Shaping a minibinder against 1-acyl-sn-glycerol-3-phosphate acyltransferase

The site on this bacterial 1-acyl-sn-glycerol-3-phosphate acyltransferase mixes aromatic and aliphatic side chains with arginines, lysines and a few acidic residues, spread over helices, strands and loops. A binder has to cover greasy surface here while leaving the neighbouring charges either paired or in water. All structures and binding effects described below are computed, and none has been measured.

The target sequence is: MNAAEAFKGIFYRYGALFIYLFLKLLFRLRVEGRENIPEGGCILVSRHRSYWDIPVLIAALGRRHRIYFVARKTLLEEHMVFRPFIANYSICIDRENFSLEDYRNVMEAIKSGKIVGIFPEGTTKIPQKIHPGVIRFAEKGGRDFLPIAIEARGPYPPHYPFRYGQLTARIGRPFGLRDLEFDLNGSEDRHERYNRLSERLMERIDRLEEQRA

The starting design, a 93-residue minibinder, is: RRARRRLEERLRSFSYEELADFLEDIAEFFPGDDDDDDRSSPIRRIVVNVIFQVTGQDMPFSQAMSYIRGAPPEEKERLKDRLLEELVKLEAR

Predicted structure:
């Protein structure tokens, strides 16, 4: 491990602690299910409603579990002040022109046992599309999904400058692609199959929010 | 230029099979904003057009990918060079 990588690790830990304390103050953040985080890496999946989701997920995993987000390259252009942070904690991709290097970087992160955060919807804007690429990465990378739901009591995204909901991050139990494949027949074409699996993935995430009802 | 040359050098380190996996996975599982037309996606267009240039046959994306995966070794090097050239152009915009 070279000095630059050691510094990034230390920087992440203190940054994650600061983010956690800040979010506890701002959103009264509660985290449930940290015991479910696997030791061997996973694909962390969540619905995406706000840019706040990223620091909330960092805080939810805590200082001991570094997350690497698959994020749009346009975030680097939209948030030039935060560019060093985005670049240091993300595997940035161009969703319209997904590069060969981006593909390799994501697959290597998954296979090496990192916790790779992917928002299957890809955007916070409505209407949201669910992209089946997350299913393909799990299939080829050979890792389980870790579902996380962010439940809000009150406005989320916040109604700036003063109205912030209370957030609870619920970390569910990991599950594999095989757990989504029940009762699928072999006659579905490849595209339909992956779309169905993506829908079932999102249902697993949504169930975490519904636990309280 | 210098950044483009460095990009070309990095992309040449990818194996032919990695390239084929990338092309197929991106085209099938990360479609563009457009319709179902093979020529509407940048990756689909690159694959179909390169195969047309090499074979003279206008074939759909799935057949073009089958051709790529089944190509003889000497043709693989030619196809890899052509496909990477188009991918570099796409990244440069």
């Amino acid at each position: 491990m070279n000095a630059a990588e050691a510094f990034k690790g230390i920087f992440y830990r203190y940054g994650a602690l600061f983010i956690y304390l800040f979010l506890k103050l701002l959103f009264r953040l509660r985290v449930e299910g940290r015991e479910n985080i696997p030791e061997g890496g996973c694909i962390l999946v969540s619905r995406h409603r706000s840019y706040w989701d990223i620091p909330v997920l960092i805080a939810a995993l805590g200082r001991r579990h570094r997350i690497y987000f698959v994020a749009r390259k346009t975030l680097l252009e939209e948030h030039m002040v935060f560019r060093p942070f985005i670049a240091n904690y993300s595997i940035c991709i161009d969703r319209e022109n997904f590069s060969l290097e981006d593909y390799r970087n994501v697959m290597e992160a998954i296979k090496s046992g990192k916790i790779v955060g992917i928002f299957p919807e890809g955007t916070t804007k409505i209407p949201q599309k669910i992209h089946p690429g997350v299913i393909r990465f799990a299939e080829k990378g050979g890792r389980d999904f870790l579902p996380i739901a962010i439940e809000a009591r009150g406005p989320y995204p916040p109604h700036y400058p003063f109205r912030y909901g209370q957030l609870t991050a619920r970390i569910g139990r990991p599950f594999g692609l095989r757990d989504l494949e029940f009762d699928l027949n072999g006659s579905e074409d490849r595209h339909e199959r992956y779309n169905r699996l993506s829908e079932r993935l999102m249902e697993r995430i949504d169930r975490l929010e519904e636990q309280r009802a | 230029r210098r950044a483009r040359r460095r990009l070309e050098e990095r992309l040449r380190s990818f194996s032919y099979e990695e390239l084929a996996d990338f092309l197929e996975d991106i085209a099938e599982f990360f479609p563009g904003d457009d319709d179902d037309d093979d020529r509407s996606s940048p990756i689909r267009r690159i694959v179909v057009n390169v195969i047309f240039q090499v074979t003279g046959q206008d074939m759909p994306f799935s057949q073009a990918m089958s051709y790529i995966r089944g190509a003889p070794p000497e043709e693989k090097e030619r196809l890899k060079d052509r496909l990477l050239e188009e991918l570099v152009k796409l990244e440069a915009r």

At the outset, the binder's second helix supplies much of the interface, helped by the first and fifth helices and nearby loops. Each candidate is built on the best design so far, called the incumbent, and compared with it. Substitutions always refer to the binder.

Candidate 1. Compared with the incumbent, the binder carrying F14N+D25Q+F30L+E91I shows a predicted loss of affinity. In the starting design, loop residue F14 rests against target L100, E101 and R104, and loop residue F30 against target G133 and F137. D25, in the second helix, hydrogen bonds to target Y103 and forms salt bridges with R136 and K140, while E91 in the fifth helix touches target S99. The variant has no reliable pose. Removing aromatic rings and a paired charge could each be costly, but their effects cannot be separated.

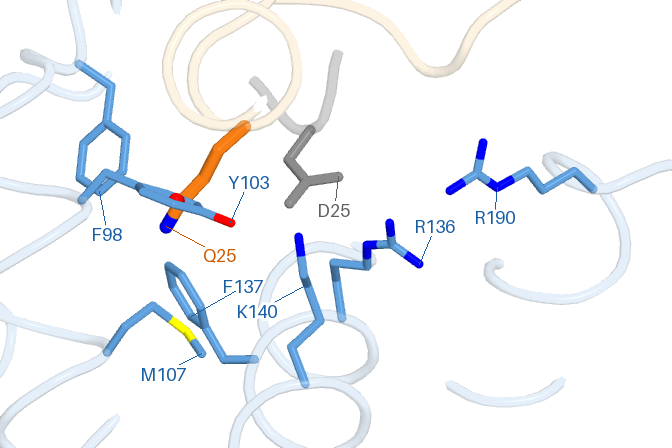
D25Q, with the variant laid onto the earlier pose near target Y103, R136 and K140; the old side chain is gray, the new one orange and target residues blue. The close-ups each come from a single predicted structure, whose polar contacts are dashed; some don't hold up in repeat predictions, and the text doesn't count them.

Candidate 2. For I26P, the prediction is a neutral change. I26, in the second helix, lies against target F98, which proline only grazes. The pose shifts: D25 loses its hydrogen bond to target Y103 but pairs with R190, and E28 gains a backbone hydrogen bond to target G133. Proline usually strains a helix, so these new contacts may be offsetting a cost. The incumbent keeps I26.

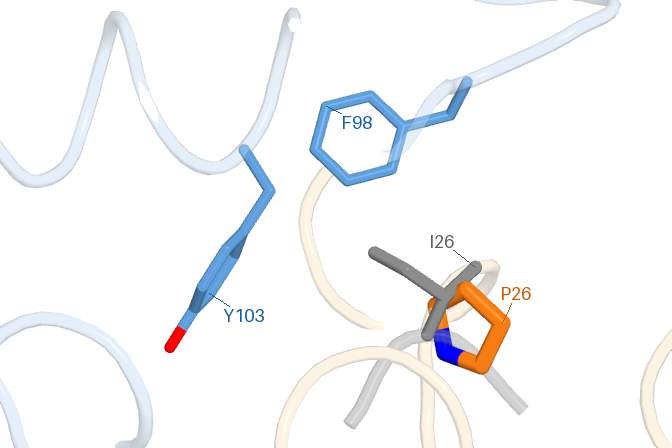
I26P beside target F98 and Y103.

Candidate 3. In predicted binding, the L7F+E28R+L90Q variant is impaired. L7 in the first helix and L90 in the fifth only brush target E101 and N97, respectively, while E28 in the second helix forms a salt bridge with target R190. Arginine at 28 would turn that attraction into repulsion. This is a reasonable suspicion, though the variant cannot be placed with confidence and the other substitutions may contribute.

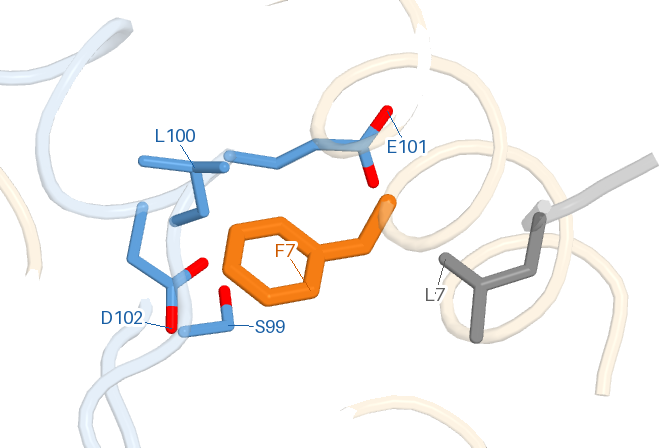
L7F, laid onto the earlier pose, near target S99, L100, E101 and D102.

Candidate 4. With A27G+F29Y+P31F+D33A in place, the binder is predicted to bind better. At position 29 in the second helix, tyrosine keeps phenylalanine's packing against target R136 and Y194 and adds a hydrogen bond to R190. In the following loop, D33A removes a negative charge from beside target E96, and F31 lightly touches target R95 and E96 where proline had no steady contact. Position 27 makes no lasting contact either way. Elsewhere, D34 gains a salt bridge with target K129 and E28 loses its bridge to R190. The hydrogen bond and the relieved repulsion are both plausible contributors, and all four substitutions pass together into the new incumbent.

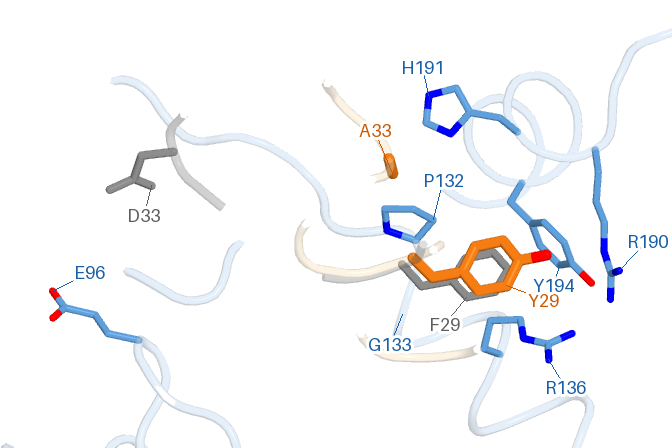
F29Y and D33A among target E96, R136, R190, H191 and Y194.

Candidate 5. The modelled interface after E24G is less stable. E24 projects from the second helix to form salt bridges with target R136 and R190. Glycine offers no side chain for either, and no dependable pose emerges. Because the substitution stands alone, the loss belongs to this position, probably through the missing charge and perhaps also through glycine's tendency to loosen helices.

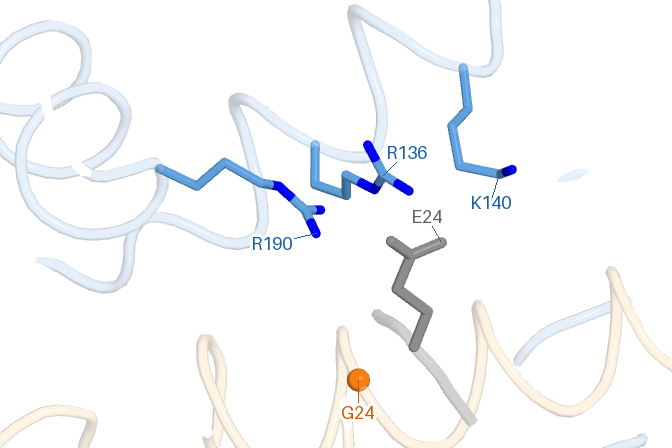
E24G near target R136, K140 and R190.

Candidate 6. Relative to the incumbent, E24I+I26L+A33K brings a large predicted loss of affinity. Isoleucine cannot replace the salt bridges from E24 to target R136 and R190. Leucine changes the branching of the side chain that meets target F98, and lysine adds a positive charge where A33 skims target H191. The variant's placement is uncertain. The result agrees with a need for acid at 24, without isolating it.

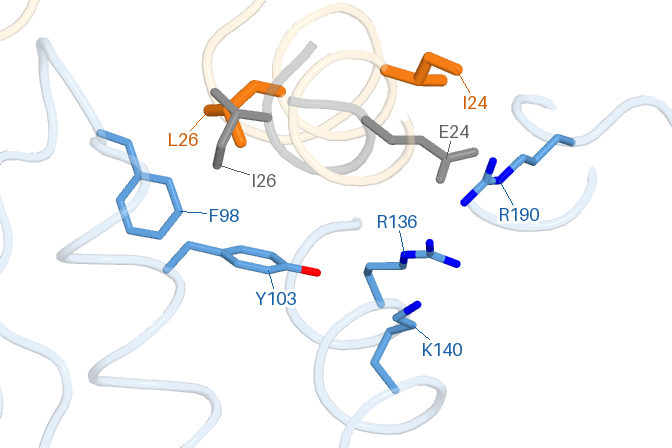
I26L and E24I near target F98, Y103, R136 and R190.

Candidate 7. For F22Y, the computed verdict is an improvement. F22, in the second helix, nestles against target F98, S99, L100 and Y103. Tyrosine preserves all of this packing, and its hydroxyl allows a hydrogen bond to the backbone of target F98. The likely lesson is that a polar group pays when it finds a partner without disturbing the ring's fit. Y22 is carried forward.

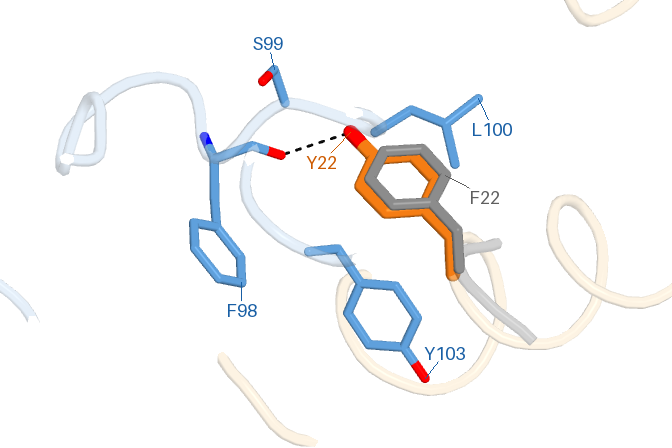
F22Y against target F98, S99, L100 and Y103.

Candidate 8. The S13N+F14A+E24P+E91Q variant is severely impaired in predicted binding. S13, in the first helix, makes only slight contact with target R104, but F14A strips away the ring covering target L100, E101 and R104. E24P gives up the arginine salt bridges and puts proline into a helix. E91Q neutralizes a residue that touches target S99 and hydrogen bonds to the backbone of L100. With no trustworthy pose and several possible causes, the damage cannot be apportioned.

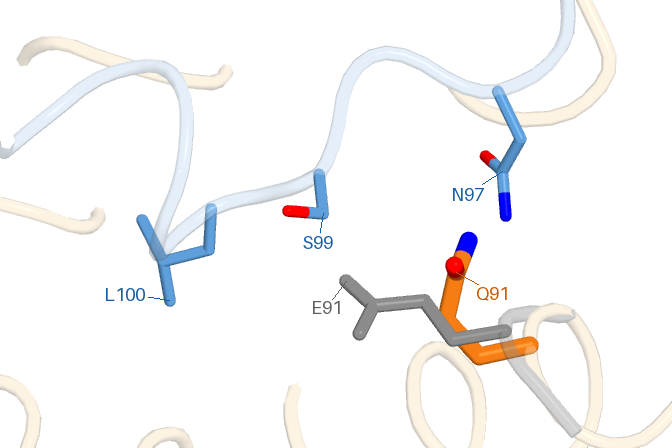
E91Q, laid onto the earlier pose, near target N97, S99 and L100.

Candidate 9. With D21A in place, the binder is expected to bind about the same. Alanine keeps this second-helix position in contact with target Y103 but gives up the salt bridge to K140. Meanwhile, binder R69 trades an unfavourable approach to target K140 for one to R190. The bridge seems dispensable, possibly because binder D25 also serves K140. D21 stays in the incumbent.

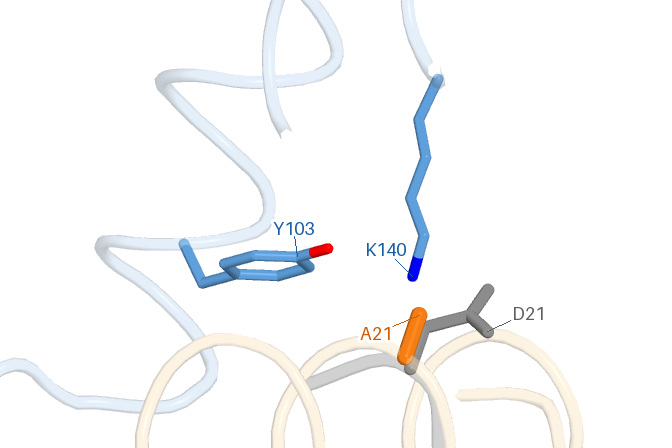
D21A beside target Y103 and K140.

Candidate 10. After A33D, the modelled interface is about as stable as before. A33 has no steady contact at this stage, and the restored aspartate just reaches target K129. Y29 loses its hydrogen bond to target R190, and D25 its packing against K140. This suggests that neither removing the charge at 33 nor that hydrogen bond is enough to explain the gain in candidate 4. A33 is retained.

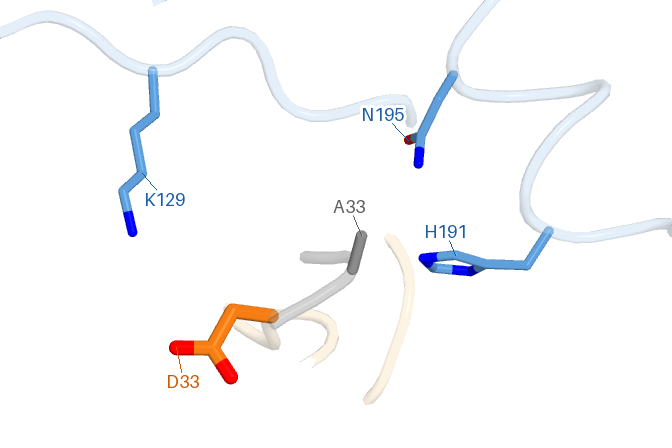
A33D near target K129, H191 and N195.

Candidate 11. Against the incumbent, the binder carrying Y22L+G32S+A33E+L90Y shows a steep drop in predicted affinity. Leucine removes both the ring that fits among target F98, S99, L100 and Y103 and the hydroxyl that reaches the F98 backbone. Loop residues G32 and A33 have no regular contacts to lose, while L90Y enlarges a side chain lying against target N97. Position 22 is the natural suspect, but it does not change alone, and the variant yields no convincing pose.

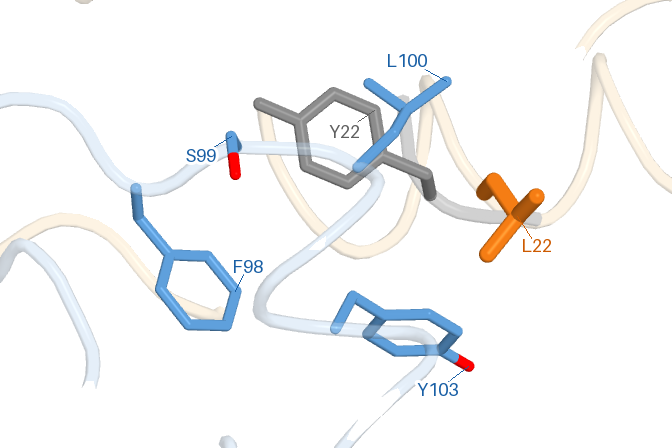
Y22L beside target F98, S99, L100 and Y103.

Candidate 12. For Y22W, the prediction is a major setback. Tryptophan is aromatic too, but it is bulkier and lacks the hydroxyl for bonding to the backbone of target F98. No secure pose is found. Since phenylalanine also lacks that hydroxyl and is accommodated, the likelier explanation is that the double ring fits poorly among target F98, S99, L100 and Y103.

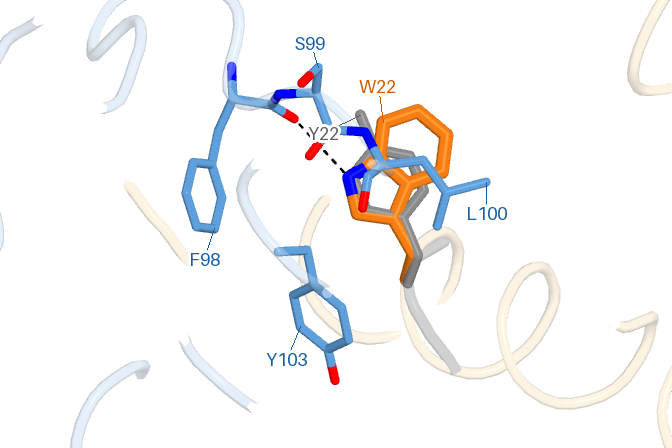
Y22W beside target F98, S99, L100 and Y103.

Candidate 13. In predicted binding, the E18Y+A33Q+R39W variant is improved. E18, in the second helix, pairs with target R104 but also sits near the like-charged E108. Tyrosine replaces both interactions with packing against target L100, Y103 and R104. In the loop, R39 has no steady partner, whereas W39 lies against target R72, I93 and F98 and hydrogen bonds to the backbone of E96. Q33 makes no consistent contact, and the pose shifts. Broader burial of nonpolar surface probably helps, though this candidate cannot divide the credit. All three substitutions join the incumbent.

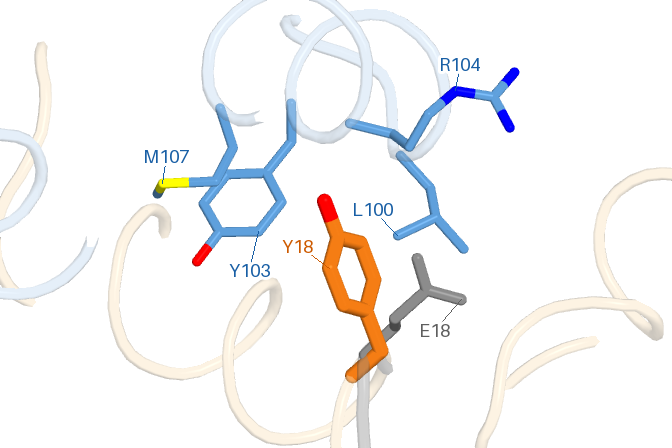
E18Y against target L100, Y103, R104 and M107.

Candidate 14. With D37N in place, the binder is predicted to bind worse. In the incumbent, loop residue D37 forms a salt bridge with target R72. Asparagine has nearly the same shape but no charge, and it manages only a glancing contact with target R95. So close a replacement points to the charge as the useful feature, and D37 stays.

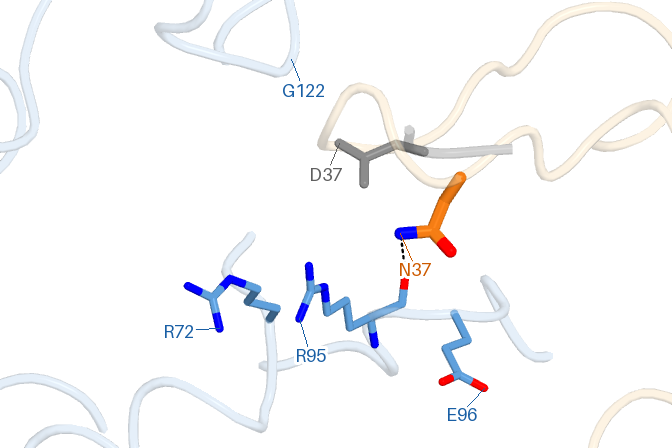
D37N near target R72, R95, E96 and G122.

Candidate 15. The modelled interface after Y18E+E28G+G32P is much less stable. Glutamate at 18 recovers the salt bridge to target R104 but surrenders tyrosine's packing against L100, Y103 and R104. E28 and G32 have no steady contacts beforehand; G28 now grazes target H191, and P32 meets H131. The pose shifts, with D21 settling against target Y103 and W39 losing target I93 and F98. The new contacts apparently fail to repay the lost aromatic packing, although altered backbone flexibility may also matter.

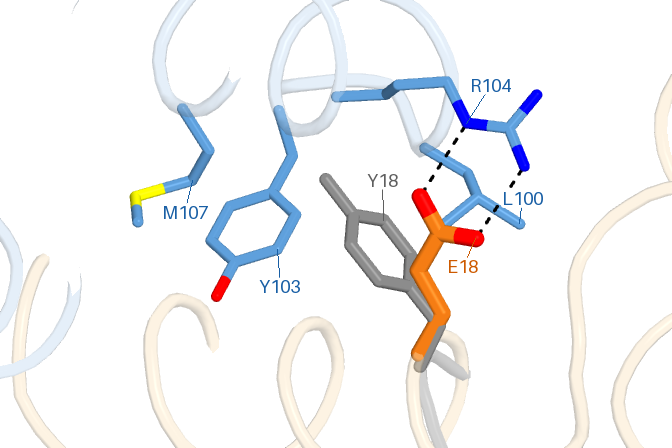
Y18E near target L100, Y103, R104 and M107.

Candidate 16. Compared with the incumbent, the binder carrying R69Y shows a gain in predicted affinity. R69, in the fourth helix, holds a positive charge close to target R136 and K140. Tyrosine makes no lasting contact with the target, so the benefit presumably comes from removing repulsion. A substitution can therefore help without adding a contact. Y69 is carried forward.

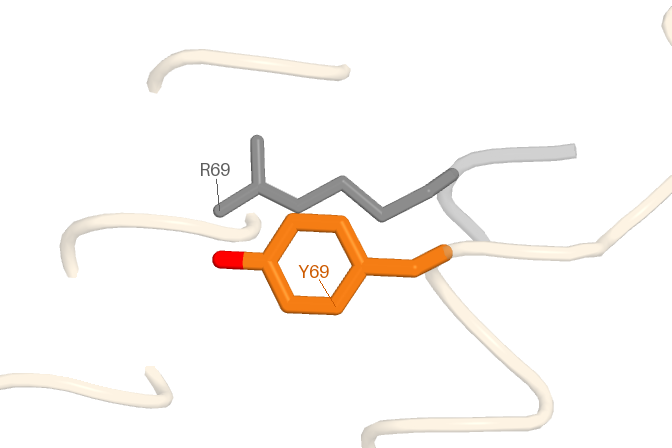
R69Y, with no target residue close enough to be drawn.

Candidate 17. For Y22L+F30L+E91K, the computed verdict is a severe setback. Y22L again removes the ring and its backbone hydrogen bond at target F98. F30L shrinks a side chain that by now reaches target F98, I118, G133 and F137, and E91K reverses the charge next to target S99. The variant has no well-defined pose. Losing rings from both positions that meet F98 is a plausible cause, but none of these substitutions is tested alone.

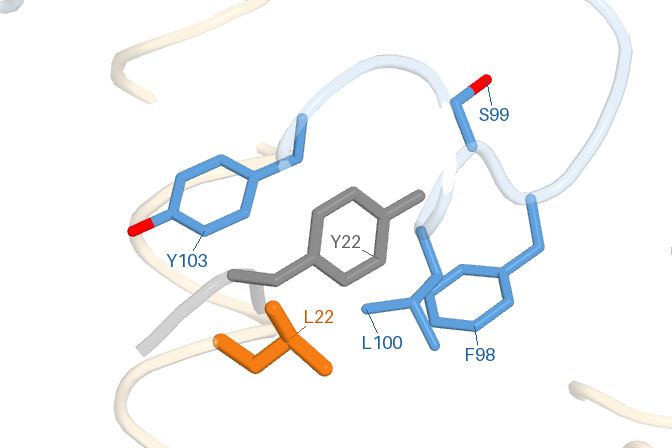
Y22L near target F98, S99, L100 and Y103.

Candidate 18. The Y18E variant is greatly impaired in predicted binding. Glutamate again pairs with target R104, but it approaches E108 and abandons the packing against L100, Y103 and R104. As the pose shifts, binder R10, S13 and D21 gain contacts, while Q33 loses those it has acquired with target I118 and F119. This single substitution isolates position 18: in this design, tyrosine's broad contact appears to be worth much more than a salt bridge with a like charge next door.

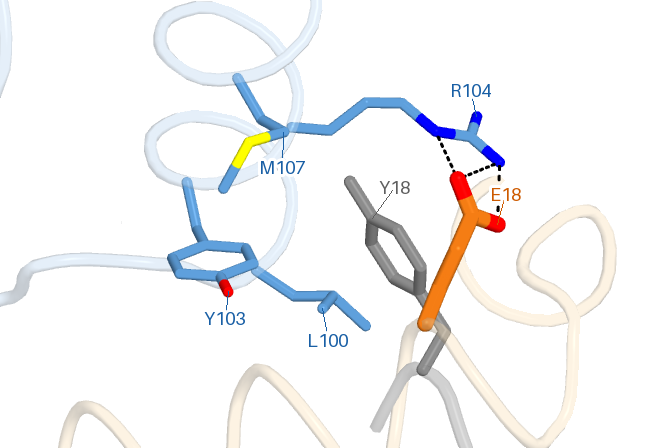
Y18E beside target L100, Y103, R104 and M107.

The best design overall is candidate 16, which carries E18Y+F22Y+A27G+F29Y+P31F+D33Q+R39W+R69Y relative to the start. It is predicted to bind far better than the starting design, and its interface is modelled with confidence.

Its sequence is: RRARRRLEERLRSFSYEYLADYLEDIGEYFFGQDDDDDWSSPIRRIVVNVIFQVTGQDMPFSQAMSYIYGAPPEEKERLKDRLLEELVKLEAR

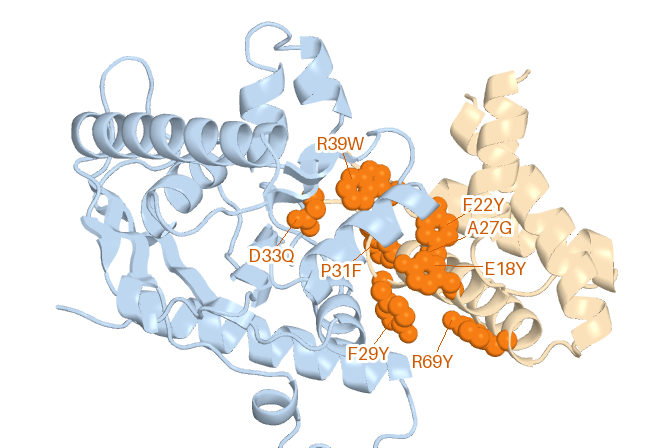
The whole final complex, with the target pale blue, the binder pale orange and side chains that differ from the start shown as orange spheres.

The predictions favor a binder that covers target F98, L100 and Y103 with well-fitted aromatic rings. The firmest evidence is for tyrosine at binder 18 and 22, the latter also hydrogen bonding to the target backbone. Binder F14, Y29, F30 and W39 extend the packing in the final model, although their individual contributions are untested.

Around this patch, the predictions favor acids facing the target's basic residues: binder E24 toward R136 and R190, and binder D37, which pairs with R72 when it is tested, although that bridge is not evident in the final model. Binder D25 also pairs with target R136 and K140, and D34 with R72, but neither is varied alone. Binder 21 tolerates alanine, and 69 does better with neutral tyrosine than with arginine.

The changes to avoid, by the same predictions, are tryptophan at binder 22, glutamate at 18, loss of the acid at 24 or 37, and positive charge near target R136 and K140. Combinations that replace interface rings with smaller side chains also consistently fare worse.